Edits to a minibinder against a Legionella notch-like protein

The target is the neurogenic locus notch like protein from Legionella israelensis, or possibly one domain of it.

Target sequence: MKNQSRFLFILLSVFFITIAHSKEPVVCDSKYVLCNAAPCQAIPGMKDRALCTCSIWEGKNIGYSACEQRNPQTAPYQQTKLLSTFSFGGMHYKYIHCKAGTPWTNCLDQECFIDKNDPRRAHCNCKIEEGTAYVTFAGMCDINACDKSMWSGAKADDNLKFMNLLSKDMAYETPPMRACLNKHNENNEAKHD

Starting binder: MRRNRKKTPEEKPLEKILEKMAEDLESILDYLDEHMDPNDPFVKKLKFEINKAIMKIFMIIYD

This is the structural model for those sequences.
């Protein structure tokens, strides 16, 4: 005769750590400006803004703006406006991880204007960031590049989040992002991939 | 505490160990690129997870 064990009610103390987050990123399939590998110049008279010249791509991209905002838009003076977002387009180089303490530029969700003479490029007004670590694809894998210019890039945690979400959306049909390492000959990085 | 945390001298040996771990993980990526089918879904996901781990290591060291 089998005695039926009672199901023990395990009181699960679910500890909810509520982190306030005002919005979630959105993956779209559109044109976008990829701005994570450019030297940028501070805009005179604007202490926290820099001008970055970046490349235009098409395909899956991620940022916080809605997808209808990602399409090219007419702007005054015969300009065409396009948003800067994150994607894997143009990632032919390994990334550099730069410590906090040098200024850099964050172009995420910023407005860019397509160059009238080169339709593959756009000029972006980006936020100058200080006090945070970041990743950039600039500098040709020179780990000393972090001090040589004010680079466009991304916060490392944003880059990791976007890499994760975008790669899953693309069923991992993306090139992997490779890190620059201190002990490699960084001058030949582009030939290795 | 996590951003711009002041580091102690005992963390230098730990960071060196972590950098070595990142280098070893990069070697696995090189092996996958050389010896495995790049179109295999298992290989694609494994490479992604390894790259994610490397990036987390560098966030620990530099953030």
């Amino acid at each position: 005769m089998k005695n039926q064990s009672r199901f023990l009610f395990i009181l699960l103390s679910v500890f909810f750590i509520t982190i306030a987050h005002s919005k979630e990123p959105v993956v779209c399939d559109s044109k976008y400006v990829l701005c994570n590998a450019a030297p940028c110049q501070a805009i005179p008279g604007m202490k926290d803004r820099a001008l970055c010249t970046c490349s235009i791509w098409e395909g899956k991209n991620i940022g916080y703006s809605a997808c209808e905002q990602r399409n090219p838009q007419t702007a005054p003076y015969q300009q065409t406006k396009l948003l800067s977002t994150f994607s894997f387009g143009g990632m032919h180089y390994k990334y550099i991880h730069c410590k906090a303490g040098t200024p850099w530029t964050n172009c995420l969700d910023q407005e860019c204007f397509i160059d009238k003479n080169d339709p593959r490029r756009a000029h972006c007004n980006c936020k100058i960031e200080e006090g945070t670590a970041y990743v950039t694809f600039a500098g040709m894998c020179d780990i000393n590049a972090c001090d040589k210019s004010m680079w466009s890039g991304a916060k490392a945690d944003d880059n990791l989040k976007f890499m994760n979400l975008l790669s899953k959306d693309m069923a991992y049909e993306t090139p992997p992002m490779r890190a620059c390492l201190n002990k490699h000959n960084e001058n030949n990085e582009a030939k290795h991939d | 505490m996590r951003r711009n945390r002041k580091k102690t001298p005992e963390e230098k040996p730990l960071e060196k160990i972590l950098e070595k771990m990142a280098e070893d993980l990069e070697s696995i990526l090189d092996y996958l690129d050389e010896h495995m089918d790049p179109n295999d879904p298992f290989v694609k996901k494994l490479k992604f997870e390894i790259n994610k781990a490397i990036m987390k290591i560098f966030m620990i060291i530099y953030d």

All structures and binding effects here are computed and would need confirming by experiment.

The first variant combines F48Y and M59F in the binder's second helix. F48 rests against the target's M163, N164, S167 and Y172, and M59 against its A156, D157 and L160. The result is a predicted loss, so the starting design remains the parent, meaning the best design so far. The variant cannot be placed reliably on the target. The added hydroxyl or the bulkier ring may fit poorly, but the two effects cannot be separated.

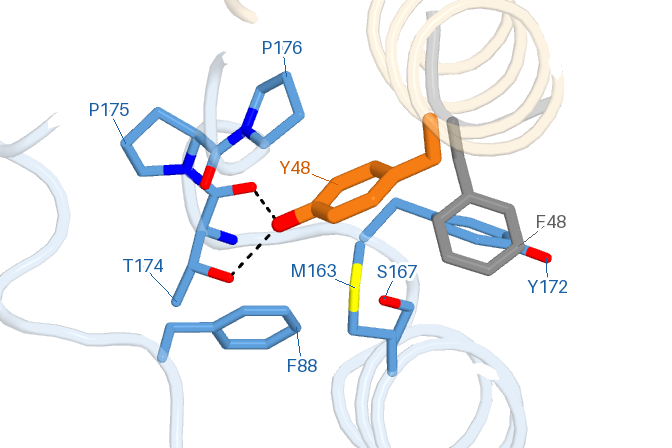
F48Y near target M163, S167 and Y172, with the old side chain in gray, the new one in orange and target residues in blue. These views use one predicted model apiece and draw its polar contacts as dashes; a bond that most other predictions lack is treated as absent in the text.

F58D replaces a second-helix ring that lies against target H97, A179 and L181. It is predicted to be damaging, and no dependable bound structure emerges. A likely reason is that aspartate gives up nonpolar contact and brings a charge to a partly greasy patch, where shedding water is costly.

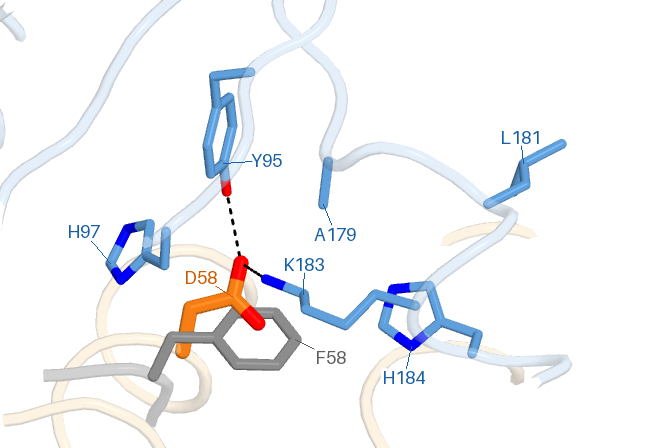
F58D with target Y95, H97, A179 and L181.

E26D shortens a first-helix acid that forms a salt bridge with target R178 and touches L181. This gives a large predicted gain, and the variant becomes the parent. D26 keeps those contacts and adds a salt bridge to target K183 and a hydrogen bond to H184, while binder D63 loses contact with target A133. With one methylene fewer, the carboxylate seems better placed among these basic and polar side chains, and it has less flexibility to lose on binding.

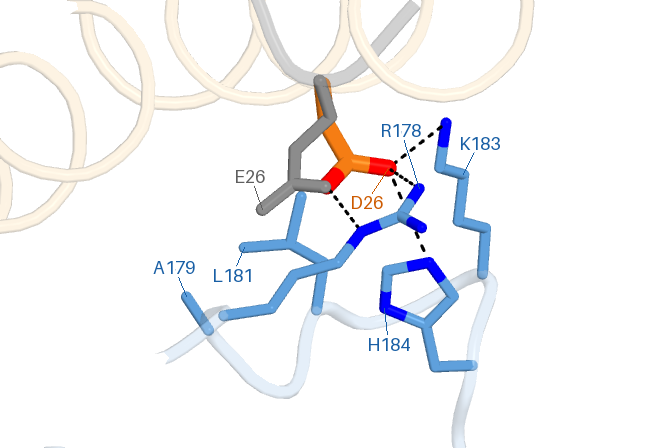
E26D among target R178, L181, K183 and H184.

Near the end of the second helix, Y62Q changes a tyrosine that leans on target H97 and K99. A predicted loss follows. Glutamine still reaches both residues and even hydrogen bonds to H97, which suggests that a broad aromatic surface is worth more here than a hydrogen bond that must compete with water.

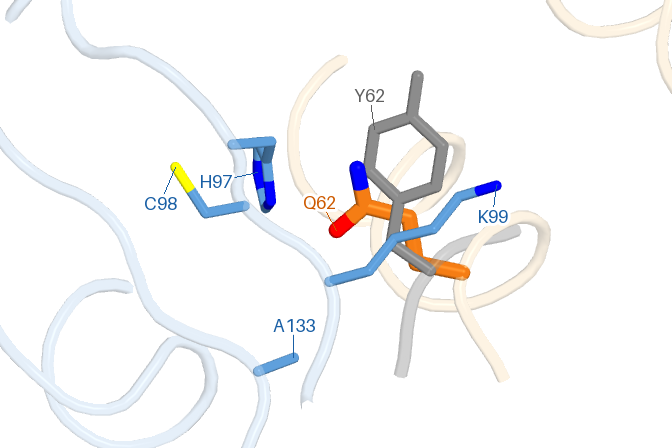
Y62Q beside target H97 and K99.

D30E lengthens a first-helix acid that, in the parent, pairs with both R178 and K183 of the target. The edit is predicted to be tolerated, with no clear change, and is not kept. E30 bridges only to K183, while binder E23 picks up contact with that same lysine, including a hydrogen bond from its own backbone. The lost and gained interactions may roughly cancel.

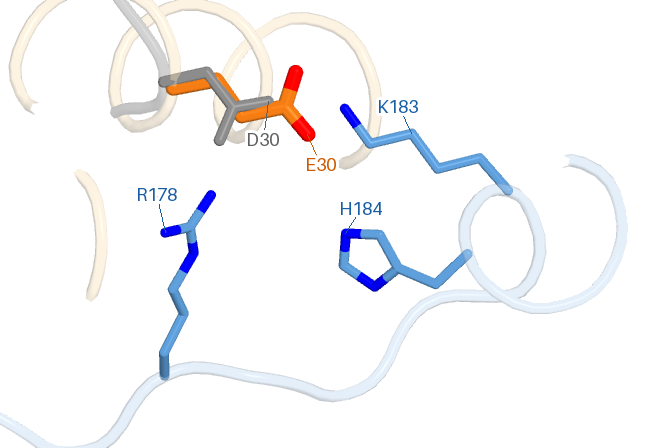
D30E with target R178, K183 and H184.

K56F puts an aromatic ring in place of a second-helix lysine that touches target L160. It is predicted to be damaging. Phenylalanine touches the same leucine and finds no new partner, and elsewhere the backbone of binder E23 gains a hydrogen bond to target K183. These contacts do not explain the loss.

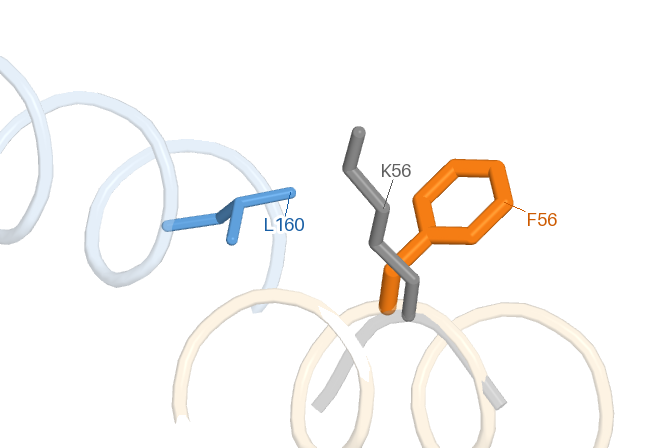
K56F next to target L160.

M55L and F58L come together in the second helix. In the parent, M55 contacts target Y95 and L160, and F58 contacts target H97 and L181. The pair is predicted to be advantageous and joins E26D in the new parent. Both leucines keep those partners, with L55 adding target N159 and L58 adding Y95. Binder E23 also settles against target K183 and hydrogen bonds to its backbone. Leucine suits helices and may fit this nonpolar surface more neatly, though neither edit can be credited alone.

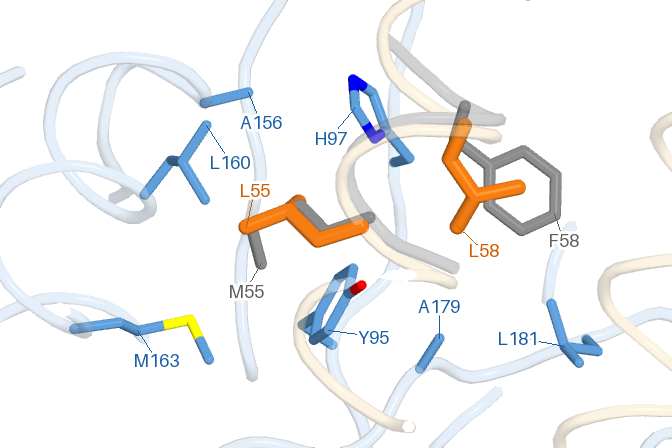
M55L and F58L against target Y95, H97, L160 and L181.

D26G removes the side chain that engages target R178, L181, K183 and H184. The predicted loss is large. Glycine manages only a backbone hydrogen bond to R178, and other interactions go too, including the distant salt bridge from binder K44 to target E173. The aspartate probably helps position the whole binder, and glycine may also loosen the helix.

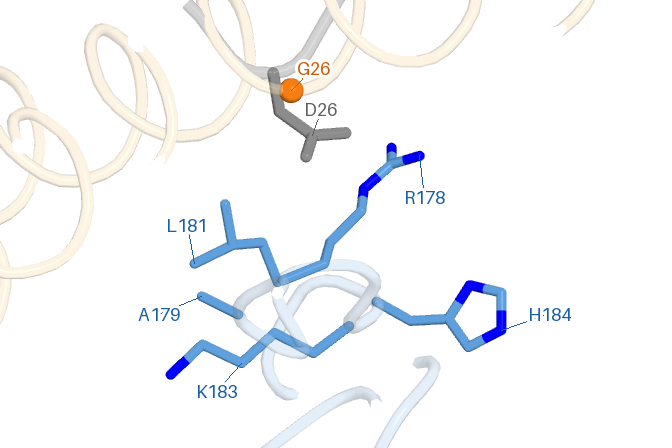
D26G with target R178, L181, K183 and H184.

The next variant pairs E23R with I54L. Binder E23 touches target L181 and K183 and hydrogen bonds to the K183 backbone, whereas I54 only grazes target Y95, A179 and L181. Together they are predicted to be damaging. R23 lies against target H184 instead, L54 stays marginal, and binder D26 and S27 lose their hydrogen bonds to H184 and K183, respectively. A positive charge may unsettle this basic stretch of the target, although I54L could contribute.

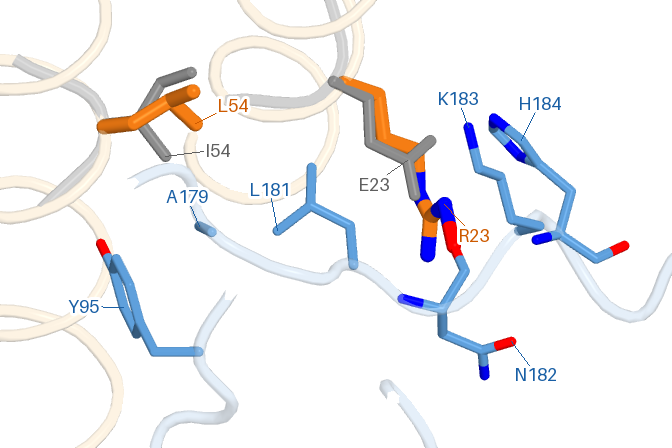
E23R and I54L near target Y95, L181, K183 and H184.

D26M puts a nonpolar side chain in place of the aspartate that bridges target R178 and K183. This is a predicted loss. Methionine makes contact with target R178, A179, L181 and H184 but cannot form salt bridges, and binder E23, S27 and D30 lose their polar links to K183. The retained packing may be why it costs less than glycine, but filling the space does not appear to replace a well-placed charge.

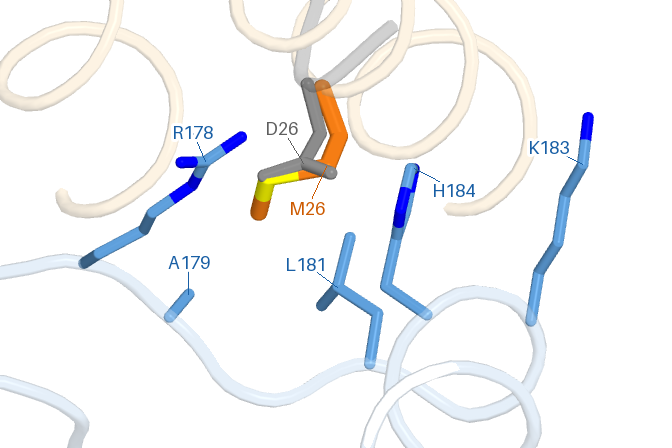
D26M among target R178, A179, L181 and H184.

L55M restores the original methionine, this time alongside M59H. The parent's L55 touches target Y95, N159 and L160, and its M59 touches H97, A156, D157 and L160. The combination is predicted to be damaging. M55 extends its reach to target M163 and M177, while H59 hydrogen bonds to D157 but lets go of H97 and L160. Binder K52 also loses contact with L160. Poorer coverage of that leucine is a plausible cause, though the edits are not tested separately.

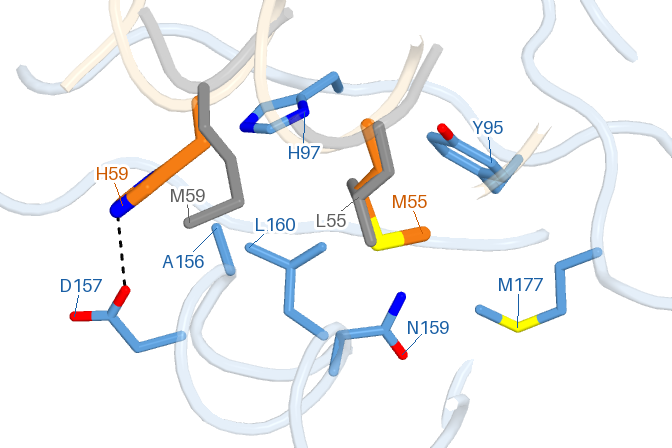
L55M and M59H with target Y95, H97, D157 and L160.

D30Q and K52W alter both helices at once. D30 forms salt bridges with target R178 and K183, and K52 lies along target L160 while hydrogen bonding to N164. A large predicted loss results, and the bound arrangement is too uncertain to read contacts from. Glutamine lacks the charge that both aspartate and glutamate supply at position 30, and tryptophan may be too bulky for the lysine's place. Either or both could be responsible.

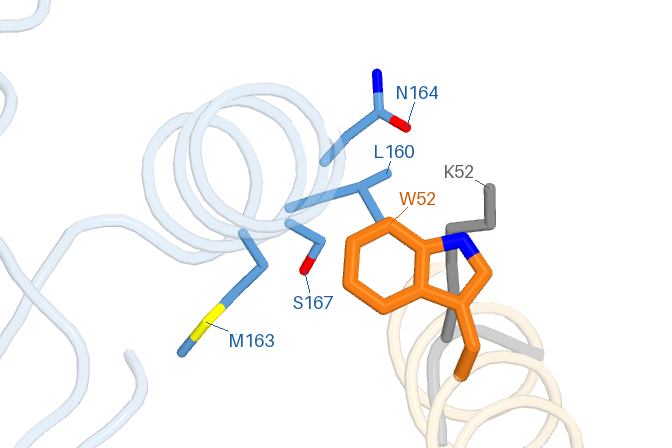
K52W near target L160, M163, N164 and S167.

At the binder's C-terminus, Y62E and D63G change neighbors that both engage target H97, the tyrosine by packing and the aspartate by a hydrogen bond. They are predicted to be strongly damaging. E62 only brushes target H97, K99 and A100, G63 hardly reaches A133, and binder E23 and D26 lose some contact with target K183. Releasing H97 probably weakens this end of the interface, in line with the earlier loss on replacing the tyrosine alone.

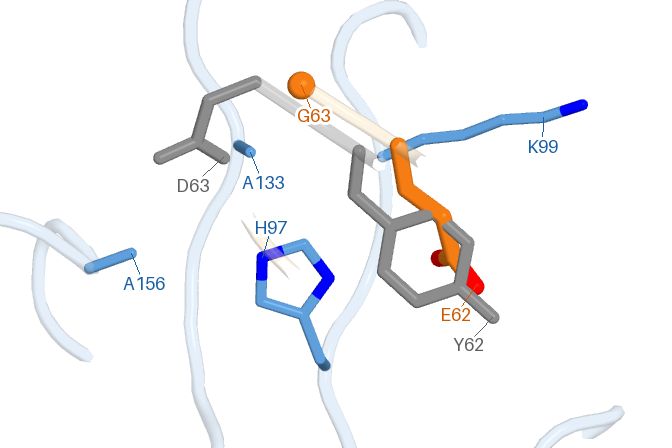
Y62E and D63G with target H97, K99 and A133.

K47Q neutralizes a second-helix lysine that has only glancing contact with target P176. The prediction is essentially unchanged, and the parent stays. Glutamine is just as peripheral, so the charge here probably matters little. Elsewhere, binder D63 gains contact with target A133 and binder K45 loses contact with target Y172.

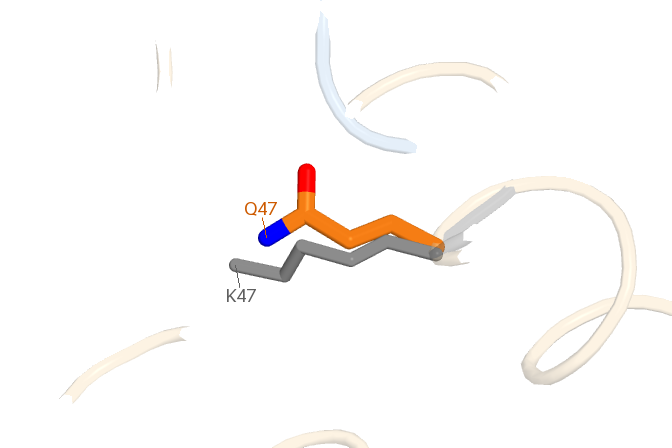
K47Q on the binder, with no target residue close enough to be drawn.

S27D and K45R come next. Binder S27 hydrogen bonds to target K183, and binder K45 rests on target Y172. The pair is predicted to be tolerated without offering an advantage, so it is not carried forward. D27 now forms a salt bridge with K183, and R45 stays on Y172. Because binder D26 and D30 already pair with that lysine, another acid may have little to add.

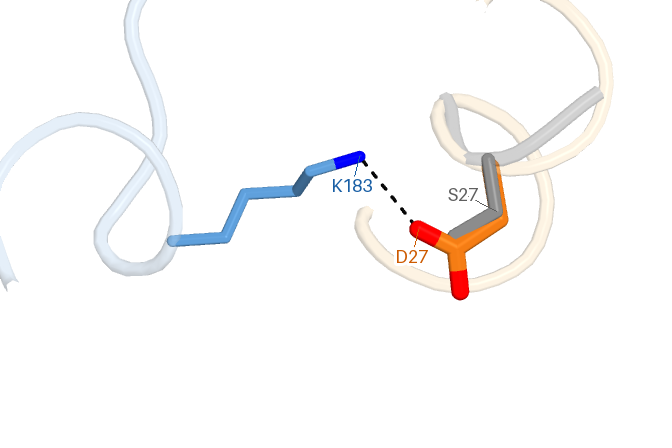
S27D beside target K183.

K47E reverses the charge at the fringe of target P176, while E49Q neutralizes a binder residue with no consistent target partner. There is no appreciable predicted gain or loss, and the parent is retained. E47 remains at the fringe, Q49 stays out of contact, and binder K45 again slips off target Y172. Both edited positions seem peripheral enough to accept these polar swaps.

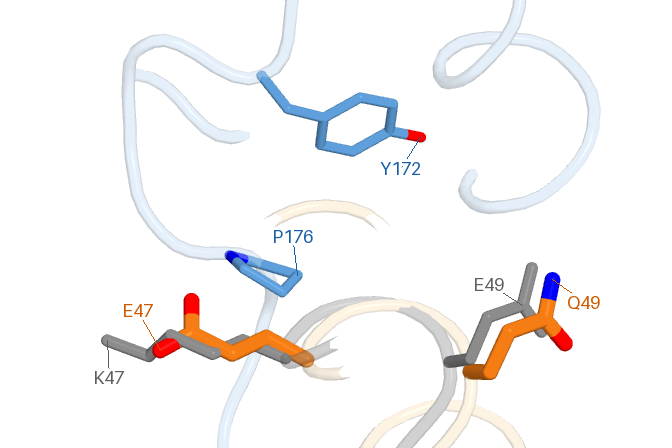
K47E and E49Q with target Y172 and P176.

N51W puts a large ring where a second-helix asparagine touches target P176. The outcome is a predicted loss. Tryptophan reaches target P175 as well as P176, and binder E19 gains a hydrogen bond to target N182, so the contacts offer no clear explanation. The ring may simply be awkward to accommodate against this proline-containing loop.

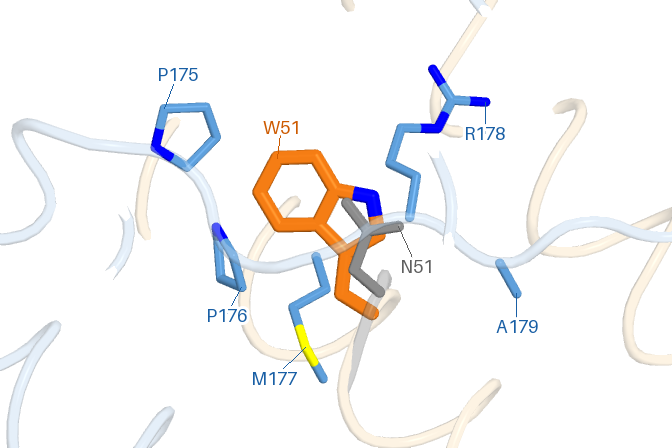
N51W alongside target P175, P176, M177 and R178.

E49I and D63V replace two acids with branched nonpolar residues. E49 has no lasting contact with the target, whereas D63 hydrogen bonds to target H97. This variant is predicted to be damaging. I49 still finds no partner, and V63 trades the H97 bond for a backbone-to-backbone hydrogen bond with target A100. Binder E23 and D26 also lose some contact with target K183. The cost could come from those lost interactions or from leaving nonpolar side chains exposed.

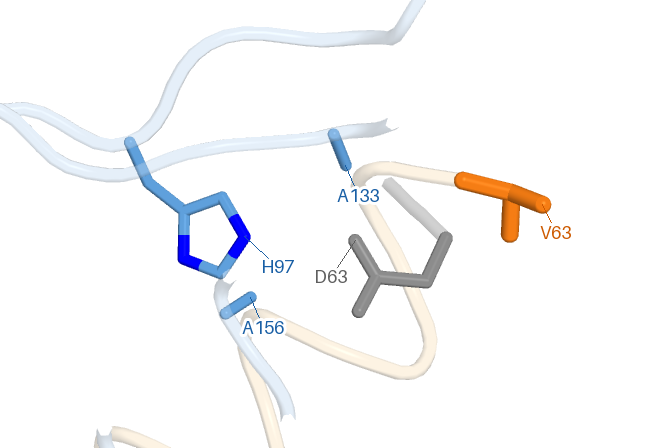
D63V near target H97, A133 and A156.

The best design overall carries E26D, M55L and F58L. It shows a large predicted gain over the start, and its interface is modelled with confidence.

Final binder: MRRNRKKTPEEKPLEKILEKMAEDLDSILDYLDEHMDPNDPFVKKLKFEINKAILKILMIIYD

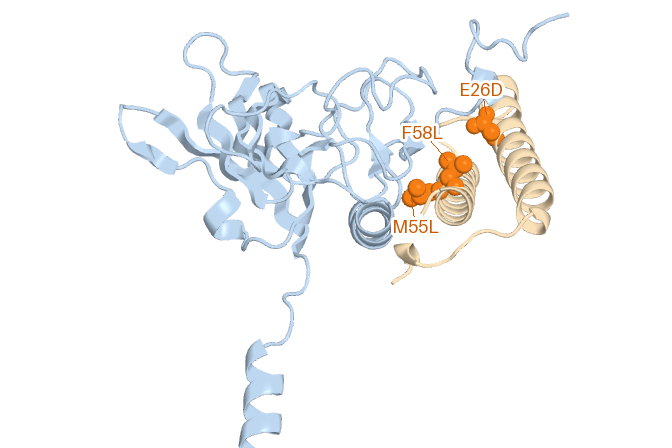
The whole final complex, with the target in pale blue, the binder in pale orange and the side chains that differ from the start as orange spheres.

For this target, the predictions favor an acidic first helix facing target R178, K183 and H184. Binder position 26 matters most clearly, with aspartate preferred over glutamate, methionine and especially glycine. Binder E23, S27, D30 and D33 complete that polar network, with L29 lying against target R178. Glutamate at 30 or aspartate at 27 is tolerated without evident benefit.

On the second helix, they favor moderately sized nonpolar side chains over target Y95, H97, L160 and L181: leucines at 55 and 58, supported as a pair, and methionine at 59. The best design also keeps F48 against target M163 and Y172, K52 and K56 against L160, and an aromatic Y62 and hydrogen-bonding D63 at H97. Binder positions 45, 47 and 49 appear to have room for polar substitutions.

The predictions argue against aspartate at 58, trading the ring at 62 for a polar side chain, and adding large aromatics at 51 or 56. With less certainty, because those edits come in pairs, they also disfavor a positive charge at 23, a neutral residue at 30, bulkier side chains at 48, 52 or 59, and removal of the acid at 63.